# Nanobody design review: a SnoaL-like domain-containing protein

The target is a SnoaL-like domain-containing protein from Pseudomonadota.

Target sequence: MLSRAFAEEFANDWLSAWNDRDIDRILSHYADDVVFHSPRIALVMENDATTVRGKKALQAYWTEALSRARSLFFAIDNVLVGSDAVTILYTNHREEKVAETFIFNEDGEVSLSIAAYGPA

Starting nanobody, numbered sequentially rather than by an antibody scheme: EVQLVESGGGVVQPGGSLRLSCAASGFTIIFKSMSWVRQAPGKGPEWVSSIRGMNGEILYADSVKGRFTISRDNSKNTLYLQMNSLRPEDTALYYCAKERLRRKTFEYSSQGTLVTVSS

A model of the two together, with the target as the first chain:
């Protein structure tokens, strides 16, 4: 089971990396075989997709997402700790509440992640 | 790129102490399972100690329990091995490694630091 200390350090590093637009540091948390779910994938990629599979595809997706988000800023609201999971509650630069859940493999890398959005 | 740089080795008499350091770059040490591994002259690698990133669990080889202490300093991104009550059989090249638990392997890119225990 992962510790609260691990979860808090992960959340802080993850948000810091996004706020610095440091895509390599963001991706350093993820397994090569990661699966990422988000309702925003279809909008960014201009298709019907709801998932991105694999670290290379995730890099391409986030590169495109960052090119579209010129004033990105995430503010942490809370960190929730599961057995092998962390949920980060944050507010993005569009004032949307986001719950992002991360499932970690035994190497401490994210193997599954799900982003869910509240109303603006 | 992942880099691990060990230091703190040297020559010490039996019963002495040394503290090894492993400075990491290219990844954040607290998120990973980290190990110390040693290789005595003419022998294969021997696992010494590990600290797990996610739960902080610490493990030691039986040959070093009670004498060696693994630790880390997150602010310096550095892994440590405090070695006390050293014996001649502890003579080895010591290196730190990032564990790949899913592959049951180690990932490292350094030369290690030599510890010689002799009277």
């Amino acid at each position: 089971m992962l510790s609260r200390a691990f979860a808090e350090e992960f959340a802080n590093d993850w948000l810091s990396a996004w706020n610095d637009r440091d895509i390599d540091r963001i991706l350093s948390h993820y397994a090569d075989d990661v699966v990422f779910h988000s309702p925003r994938i279809a909008l960014v990629m201009e298709n019907d997709a709801t998932t991105v599979r694999g670290k290379k595809a995730l890099q391409a997706y986030w590169t495109e997402a960052l090119s579209r988000a010129r004033s990105l800023f995430f503010a942490i609201d809370n960190v929730l700790v599961g057995s092998d999971a962390v949920t980060i509650l944050y507010t993005n630069h569009r004032e949307e509440k986001v719950a992002e859940t991360f499932i970690f493999n035994e190497d401490g890398e994210v193997s599954l992640s799900i982003a869910a959005y509240g109303p603006a | 790129e992942v880099q691990l740089v060990e230091s703190g080795g040297g020559v010490v008499q039996p019963g002495g102490s040394l503290r090894l350091s492993c400075a990491a770059s290219g990844f954040t040490i607290i998120f990973k399972s980290m190990s110390w591994v040693r290789q005595a002259p003419g022998k294969g690698p021997e696992w010494v100690s590990s600290i797990r990133g996610m739960n902080g669990e610490i493990l030691y080889a039986d040959s070093v329990k009670g004498r060696f202490t693994i630790s880390r300093d997150n602010s310096k991104n550095t892994l440590y091995l405090q070695m006390n009550s050293l014996r001649p059989e502890d003579t080895a090249l010591y290196y730190c490694a990032k564990e790949r638990l899913r592959r049951k392997t180690f990932e490292y890119s350094s030369q290690g630091t030599l510890v010689t225990v002799s009277s």

The structures and binding effects described here, however plausible, are computed rather than measured.

## CDR1 and CDR3 against the target's acidic residues

Candidate 1 is Phe31Tyr/Leu101Arg/Arg102Met. In CDR1, Phe31 nestles among the target's helical residues Phe6, Glu9, Phe10, Asp13 and His29. In CDR3, Leu101 and Arg102 hold the target's Glu106–Asp107 loop, and Arg102 pairs with target Asp33. My guess, from the prediction, is that these swaps greatly weaken binding. No reliable pose emerges. A buried hydroxyl or a lost salt bridge could contribute, but the effects cannot be separated.

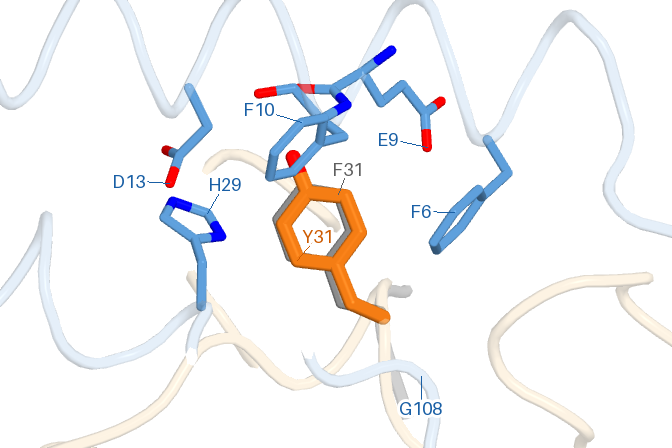
Phe31Tyr, with the old side chain gray and the new one orange, is shown beside target residues in blue, including Phe6, Phe10 and His29. Here and below, any dashes link polar atoms that lie close in one sampled model; a bond that most other predictions lack is treated as absent in the text.

Candidate 2, Thr28Arg, replaces a CDR1 residue with no lasting target contact. This binder is predicted to outbind the running best, so far the starting design, and the swap is carried forward. Arg28 forms salt bridges with target Glu9 and Asp13. Its long, positive side chain probably helps by reaching acids a helical turn apart that threonine cannot.

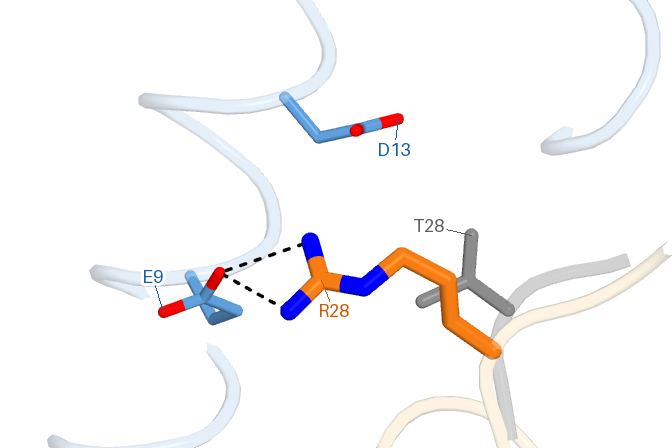
Thr28Arg is shown with target Glu9 and Asp13.

Candidate 3, Arg102Ser, changes the residue that pairs with target Asp33 and lies along target Asn105, Glu106 and Asp107. Predicted binding stays about level, and Arg102 remains. Serine loses the salt bridge but keeps the backbone hydrogen bonds to Glu106 and Asp107 and adds a side-chain bond to Asp107. The salt bridge may be dispensable, or the new bond may offset it.

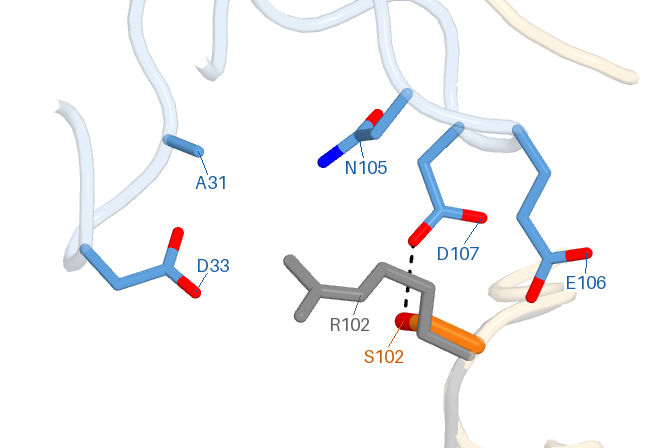
Arg102Ser is shown with target Asp33, Asn105, Glu106 and Asp107.

Candidate 4, Arg100Asn, replaces a CDR3 residue that forms a salt bridge with target Glu109. In the model, the swap renders the binder stickier toward the target, and it joins the running best. Asn100 only grazes target Asp107, so contacts do not explain the gain. Binder Lys32 already pairs with Glu109, and another long cation may cost more than it returns.

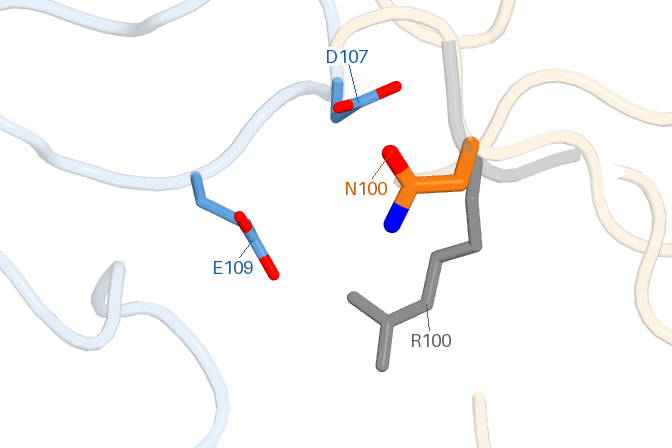
Arg100Asn is shown with target Asp107 and Glu109.

## CDR1 and CDR2 around the target's first helix

Candidate 5 is Ile30Phe/Gly53Val/Asn55Asp. Ile30 rests on target Glu9, while in CDR2 Gly53 brushes target Phe6 and Asn55 brushes target Met1 and Ser3. Following these swaps, the complex shows improved predicted binding, and all three are kept. Phe30 now meets Phe6 as well as Glu9, Val53 fits against target Phe6, Asp107 and Gly108, and binder Arg28 settles onto Glu9. Asp55 stays peripheral. Better burial of Phe6 is a likely reason, though no single swap can take the credit.

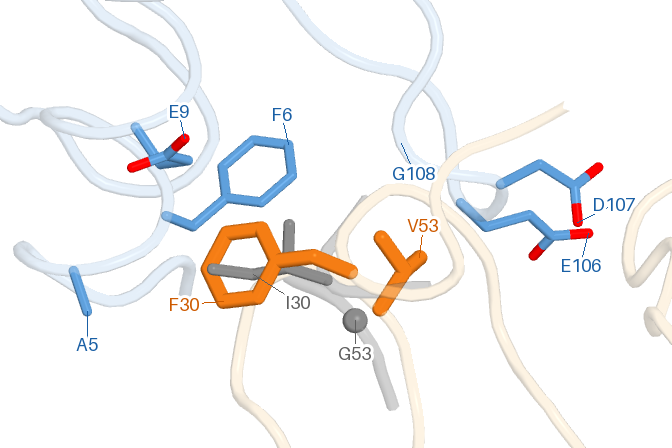
Ile30Phe/Gly53Val is shown with target Phe6, Glu9, Asp107 and Gly108.

Candidate 6, Arg28Leu, replaces the partner of target Glu9 and Asp13. The expectation is that it weakens binding. Leucine just skims Asp13, probably because a shorter, uncharged side chain has little to offer these acids.

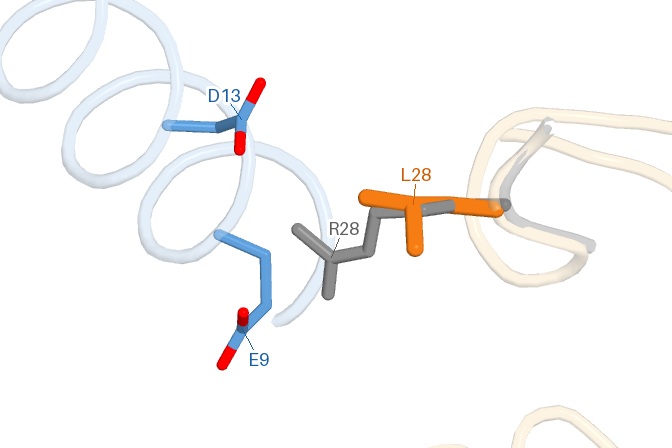
Arg28Leu is shown with target Glu9 and Asp13.

Candidate 7 is Met54Tyr. Met54 occupies a pocket lined by target Leu2, Phe6, Phe104, Glu106 and Gly108, and its backbone hydrogen-bonds to target Ser3. The binder with tyrosine is predicted to underperform the running best. The ring keeps those pocket neighbours and bonds to the target backbone at Asn105 and Gly108, but the Ser3 bonds disappear. Fitting a rigid ring may push the binder's backbone out of place.

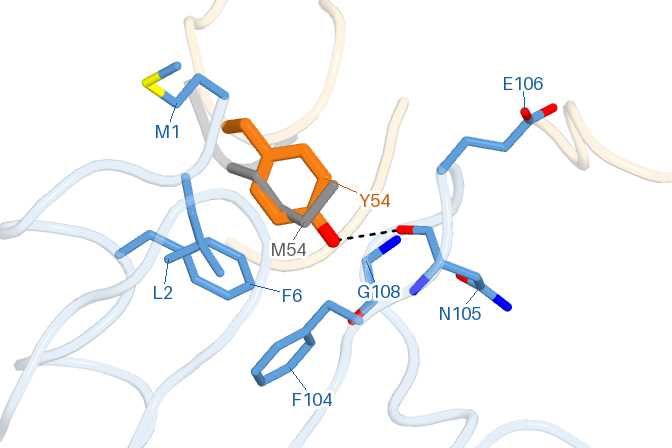
Met54Tyr is shown with target Leu2, Phe6, Phe104, Asn105 and Gly108.

Candidate 8 is Met54Asp/Asp55Asn/Glu57Lys, all in CDR2. Met54 fills its pocket, Asp55 grazes the target's N-terminus, and Glu57 has no stable partner. Given these swaps, computed binding drops. Asp54 has only faint contact with target Met1, Leu2 and Ser3, Asn55 brushes Met1, and Lys57 remains free. A carboxylate probably suits the largely nonpolar pocket poorly, although that swap is not tested alone.

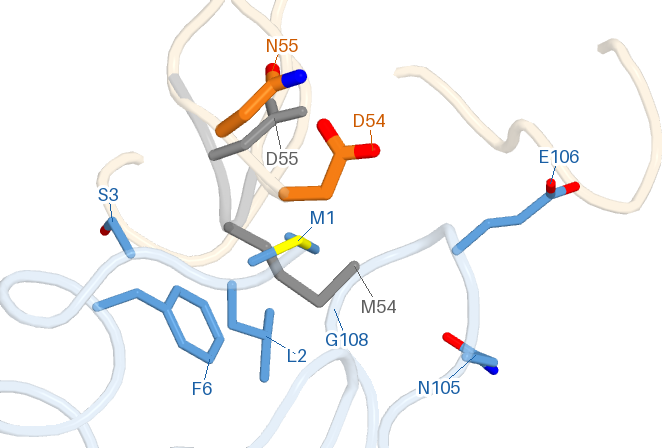
Met54Asp/Asp55Asn is shown with target Met1, Leu2, Ser3 and Phe6.

## The helical face and the Glu106–Gly108 loop

Candidate 9 is Arg28Tyr/Phe30His/Leu101Asn. Arg28 pairs with target Glu9 and Asp13, Phe30 covers target Phe6 and Glu9, and Leu101 leans on target Glu106 while its backbone bonds to Asp107. The swaps render the modelled binder far less sticky. Tyr28 merely brushes target Asp13 and Arg25, His30 keeps only Glu9, and Asn101 preserves leucine's contacts. That points to the CDR1 losses as the likelier cause.

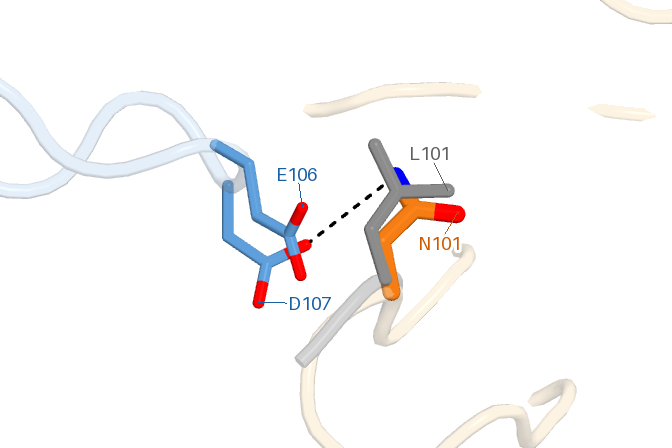
Leu101Asn is shown with target Glu106 and Asp107.

Candidate 10, Phe30Arg/Phe31Arg/Leu101Val, changes both rings lying against target Phe6 and the leucine on target Glu106. The variant is predicted to bind far less strongly than the running best. It has no dependable pose from which to read contacts. Placing two charges where aromatic rings cover nonpolar surface is a plausible cause.

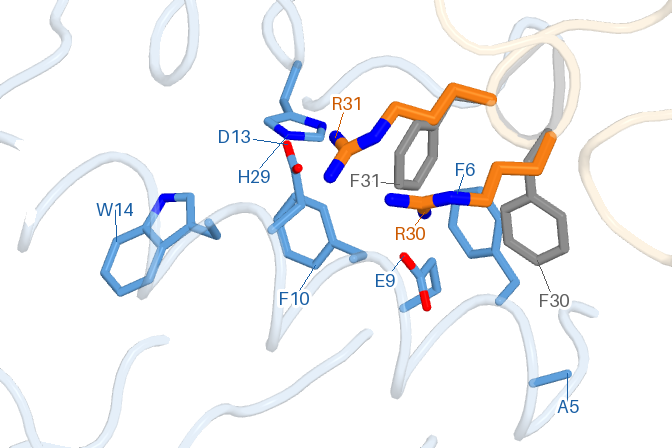
Phe30Arg/Phe31Arg, laid onto the earlier design's pose, is shown with target Phe6, Glu9, Phe10, Asp13 and His29.

Candidate 11, Asn100Trp, changes a residue in light contact with target Asp107. Following the swap, the complex shows impaired predicted binding. Tryptophan finds no consistent partner, and so small a contact change explains little. Since asparagine also outranks arginine, this position may favor a compact side chain.

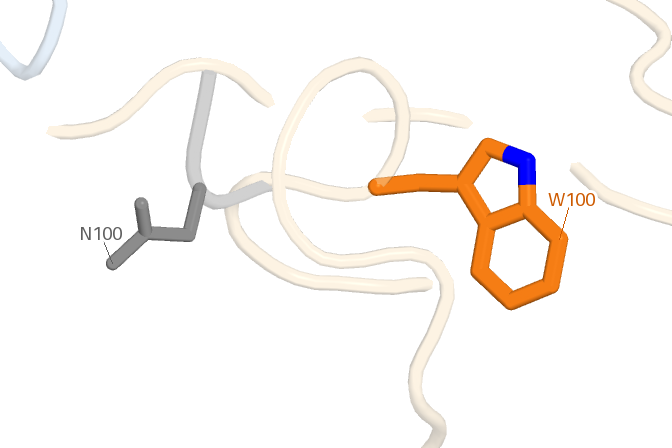
Asn100Trp is shown with the old binder laid onto the new pose and no target residue close enough to draw.

Candidate 12, Arg102Asn, again replaces the residue spanning target Asp33 and the Asn105–Asp107 stretch. Modelled binding drops. Only the backbone hydrogen bond to Asp107 survives. Serine also gives up the salt bridge, yet holds level in an earlier background, so the lost grip on target Glu106 may be what matters.

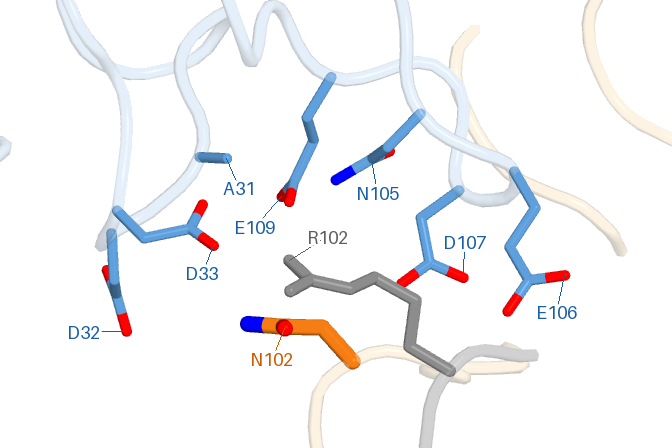
Arg102Asn is shown with target Asp33, Asn105, Glu106 and Asp107.

Candidate 13, Val53Ile, adds a carbon to the side chain seated against target Phe6, Asp107 and Gly108. The prediction is that it greatly weakens binding. Isoleucine touches the same residues, so the contacts leave the loss unexplained. The space may simply be too tight for more than valine.

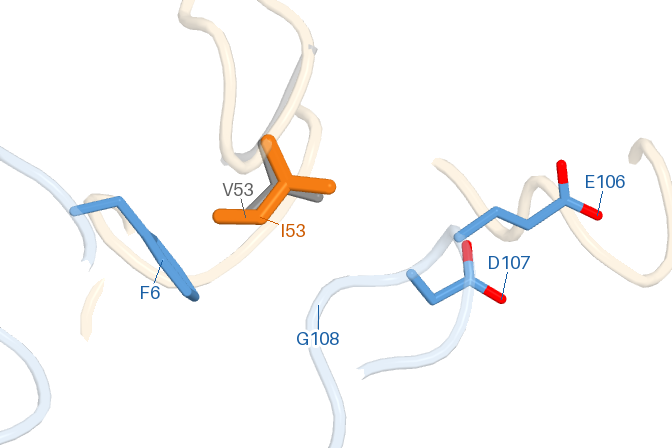
Val53Ile is shown with target Phe6, Glu106, Asp107 and Gly108.

## The pockets flanking target Phe6

Candidate 14 is Phe31Thr/Asp55Tyr/Leu101Asn. Phe31 sits among the target's helical residues, Asp55 skirts its N-terminus, and Leu101 rests on its Glu106. This binder is predicted to fall far short of the running best. Thr31 reaches only target Phe6, while Tyr55 gains packing against target Met1 and Leu2, and Asn101 keeps leucine's contacts. Binder Phe30 trades Phe6 for target Asp13. Binder Arg28 leaves target Glu9, bonds to target Ser28 and approaches the like charge of target Arg25. These shifts suggest that Phe31 helps position CDR1 as a whole, although three swaps act together.

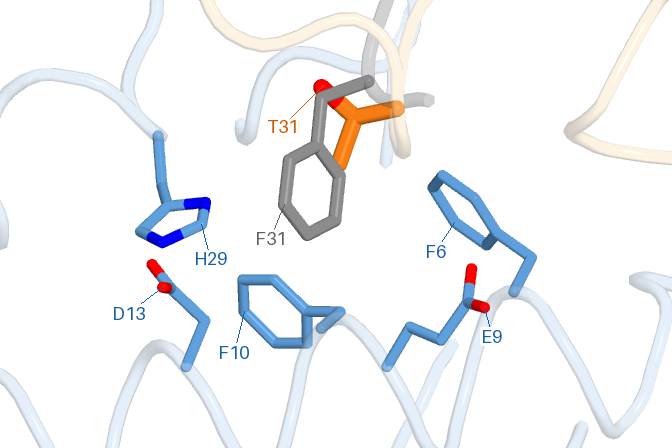
Phe31Thr is shown with target Phe6, Glu9, Phe10, Asp13 and His29.

Candidate 15, Phe30Leu, replaces the ring over target Phe6 and Glu9. Predicted binding drops. Leucine touches only Glu9, and binder Arg28 loses its packing on that residue. Isoleucine and histidine also miss Phe6 from this position, so a large, nonpolar ring seems best able to reach it.

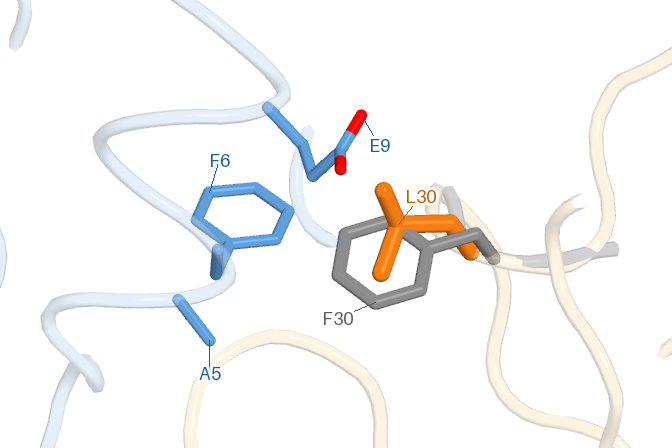
Phe30Leu is shown with target Ala5, Phe6 and Glu9.

Candidate 16, Met54His, changes the residue pocketed by target Leu2, Phe6, Phe104, Glu106 and Gly108. The swap leaves the modelled binder less sticky. Histidine retains Leu2, Glu106 and the bonds to target Ser3, and adds a bond to the backbone of target Asn105. It loses Phe6, Phe104 and Gly108, and the polar gain apparently cannot repay that packing.

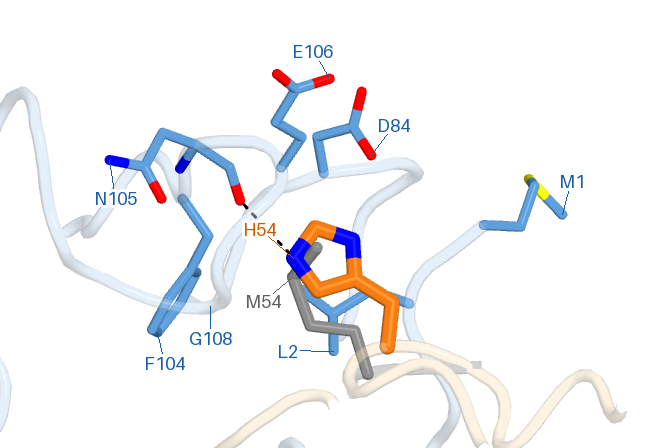
Met54His is shown with target Leu2, Phe104, Asn105 and Glu106.

Candidate 17, Phe31Arg/Val53Gln/Met54Leu, alters three residues that all lie against target Phe6. The variant is expected to bind far less strongly than the running best. No trustworthy pose is found. Charged and polar groups may disrupt the nonpolar cluster, but leucine's share in the loss is unknown.

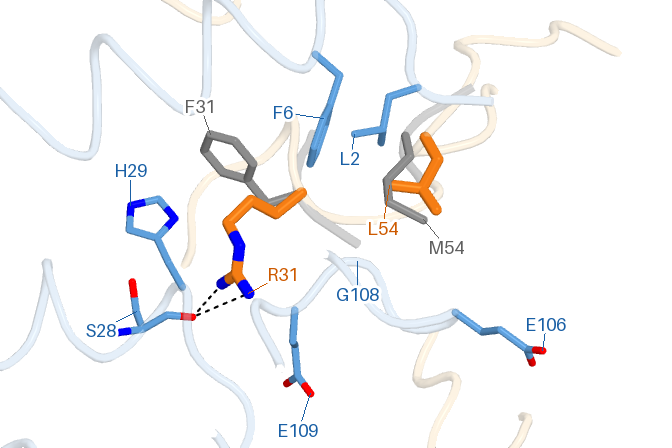
Phe31Arg/Met54Leu is shown with target Leu2, Phe6, His29, Glu106 and Gly108.

Candidate 18, Phe31Asp, changes only the ring among target Phe6, Glu9, Phe10, Asp13 and His29. Following this swap, predicted binding is severely impaired. The binder cannot be placed with confidence. Aspartate probably both empties an aromatic pocket and repels the acids at its rim.

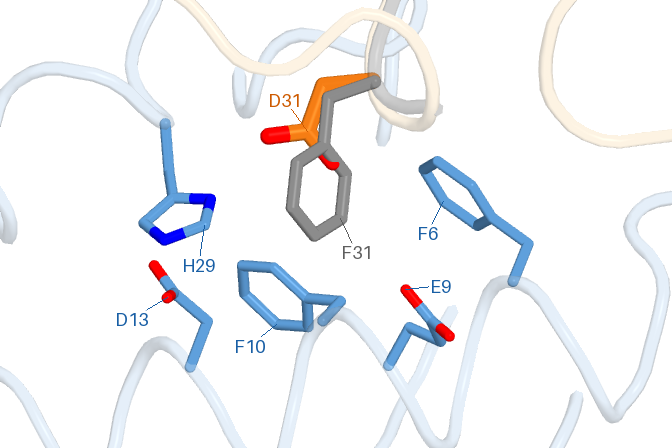
Phe31Asp is shown with target Phe6, Glu9, Phe10, Asp13 and His29.

Candidate 19 is Met54Ile/Asn100Lys/Arg103Lys. Met54 reaches target Phe104 within its pocket, Asn100 grazes target Asp107, and Arg103 has no persistent contact. My guess, from the model, is that these swaps greatly weaken binding. Ile54 loses Phe104 and a hydrogen bond to target Ser3, Lys100 pairs with target Glu109, and Lys103 stays free. Branching at 54 and a long cation at 100 may both contribute, but neither is isolated here.

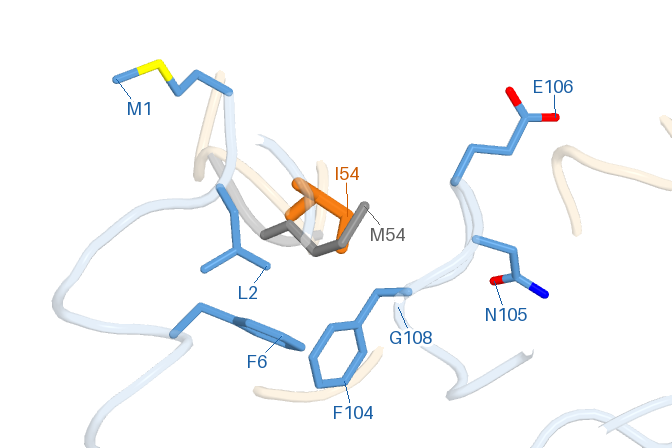
Met54Ile is shown with target Leu2, Phe6, Phe104, Glu106 and Gly108.

## The whole interface

The best design overall is candidate 5, which carries Thr28Arg/Ile30Phe/Gly53Val/Asn55Asp/Arg100Asn. It is predicted to bind far better than the start, and its interface is modelled with confidence.

Final sequence: EVQLVESGGGVVQPGGSLRLSCAASGFRIFFKSMSWVRQAPGKGPEWVSSIRVMDGEILYADSVKGRFTISRDNSKNTLYLQMNSLRPEDTALYYCAKENLRRKTFEYSSQGTLVTVSS

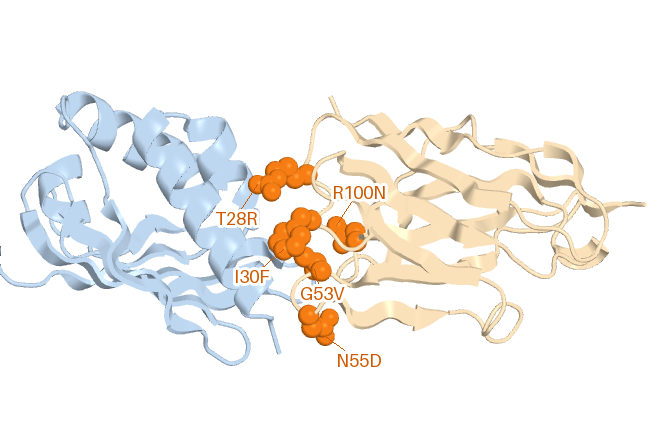
The final complex is shown with the target pale blue, the binder pale orange and the side chains that differ from the start as orange spheres.

The predictions favor a closely fitted nonpolar cluster around target Phe6, made of binder Phe30, Phe31, Val53 and Met54. Phenylalanine does best at 30 and 31, and valine appears to be the size that fits at 53. At 54, flexible methionine is the only residue tried that is seen both to reach the whole pocket and to keep the backbone bonds to target Ser3.

Around that core, they favor arginine at binder position 28 for target Glu9 and Asp13, and a compact residue such as asparagine at 100. Binder Lys32 pairs with target Glu109 but is never varied. Binder positions 101 and 102 hold the target's Glu106–Asp107 loop through backbone bonds and packing, with either arginine or serine serving at 102.

The predictions argue against charged or small residues in the nonpolar cluster, extra bulk at 53 or 100, and tyrosine or histidine at 54. They also caution against adding a cation for every acid on this target: the salt bridges from position 28 accompany better predicted binding, while the one from position 100 does not.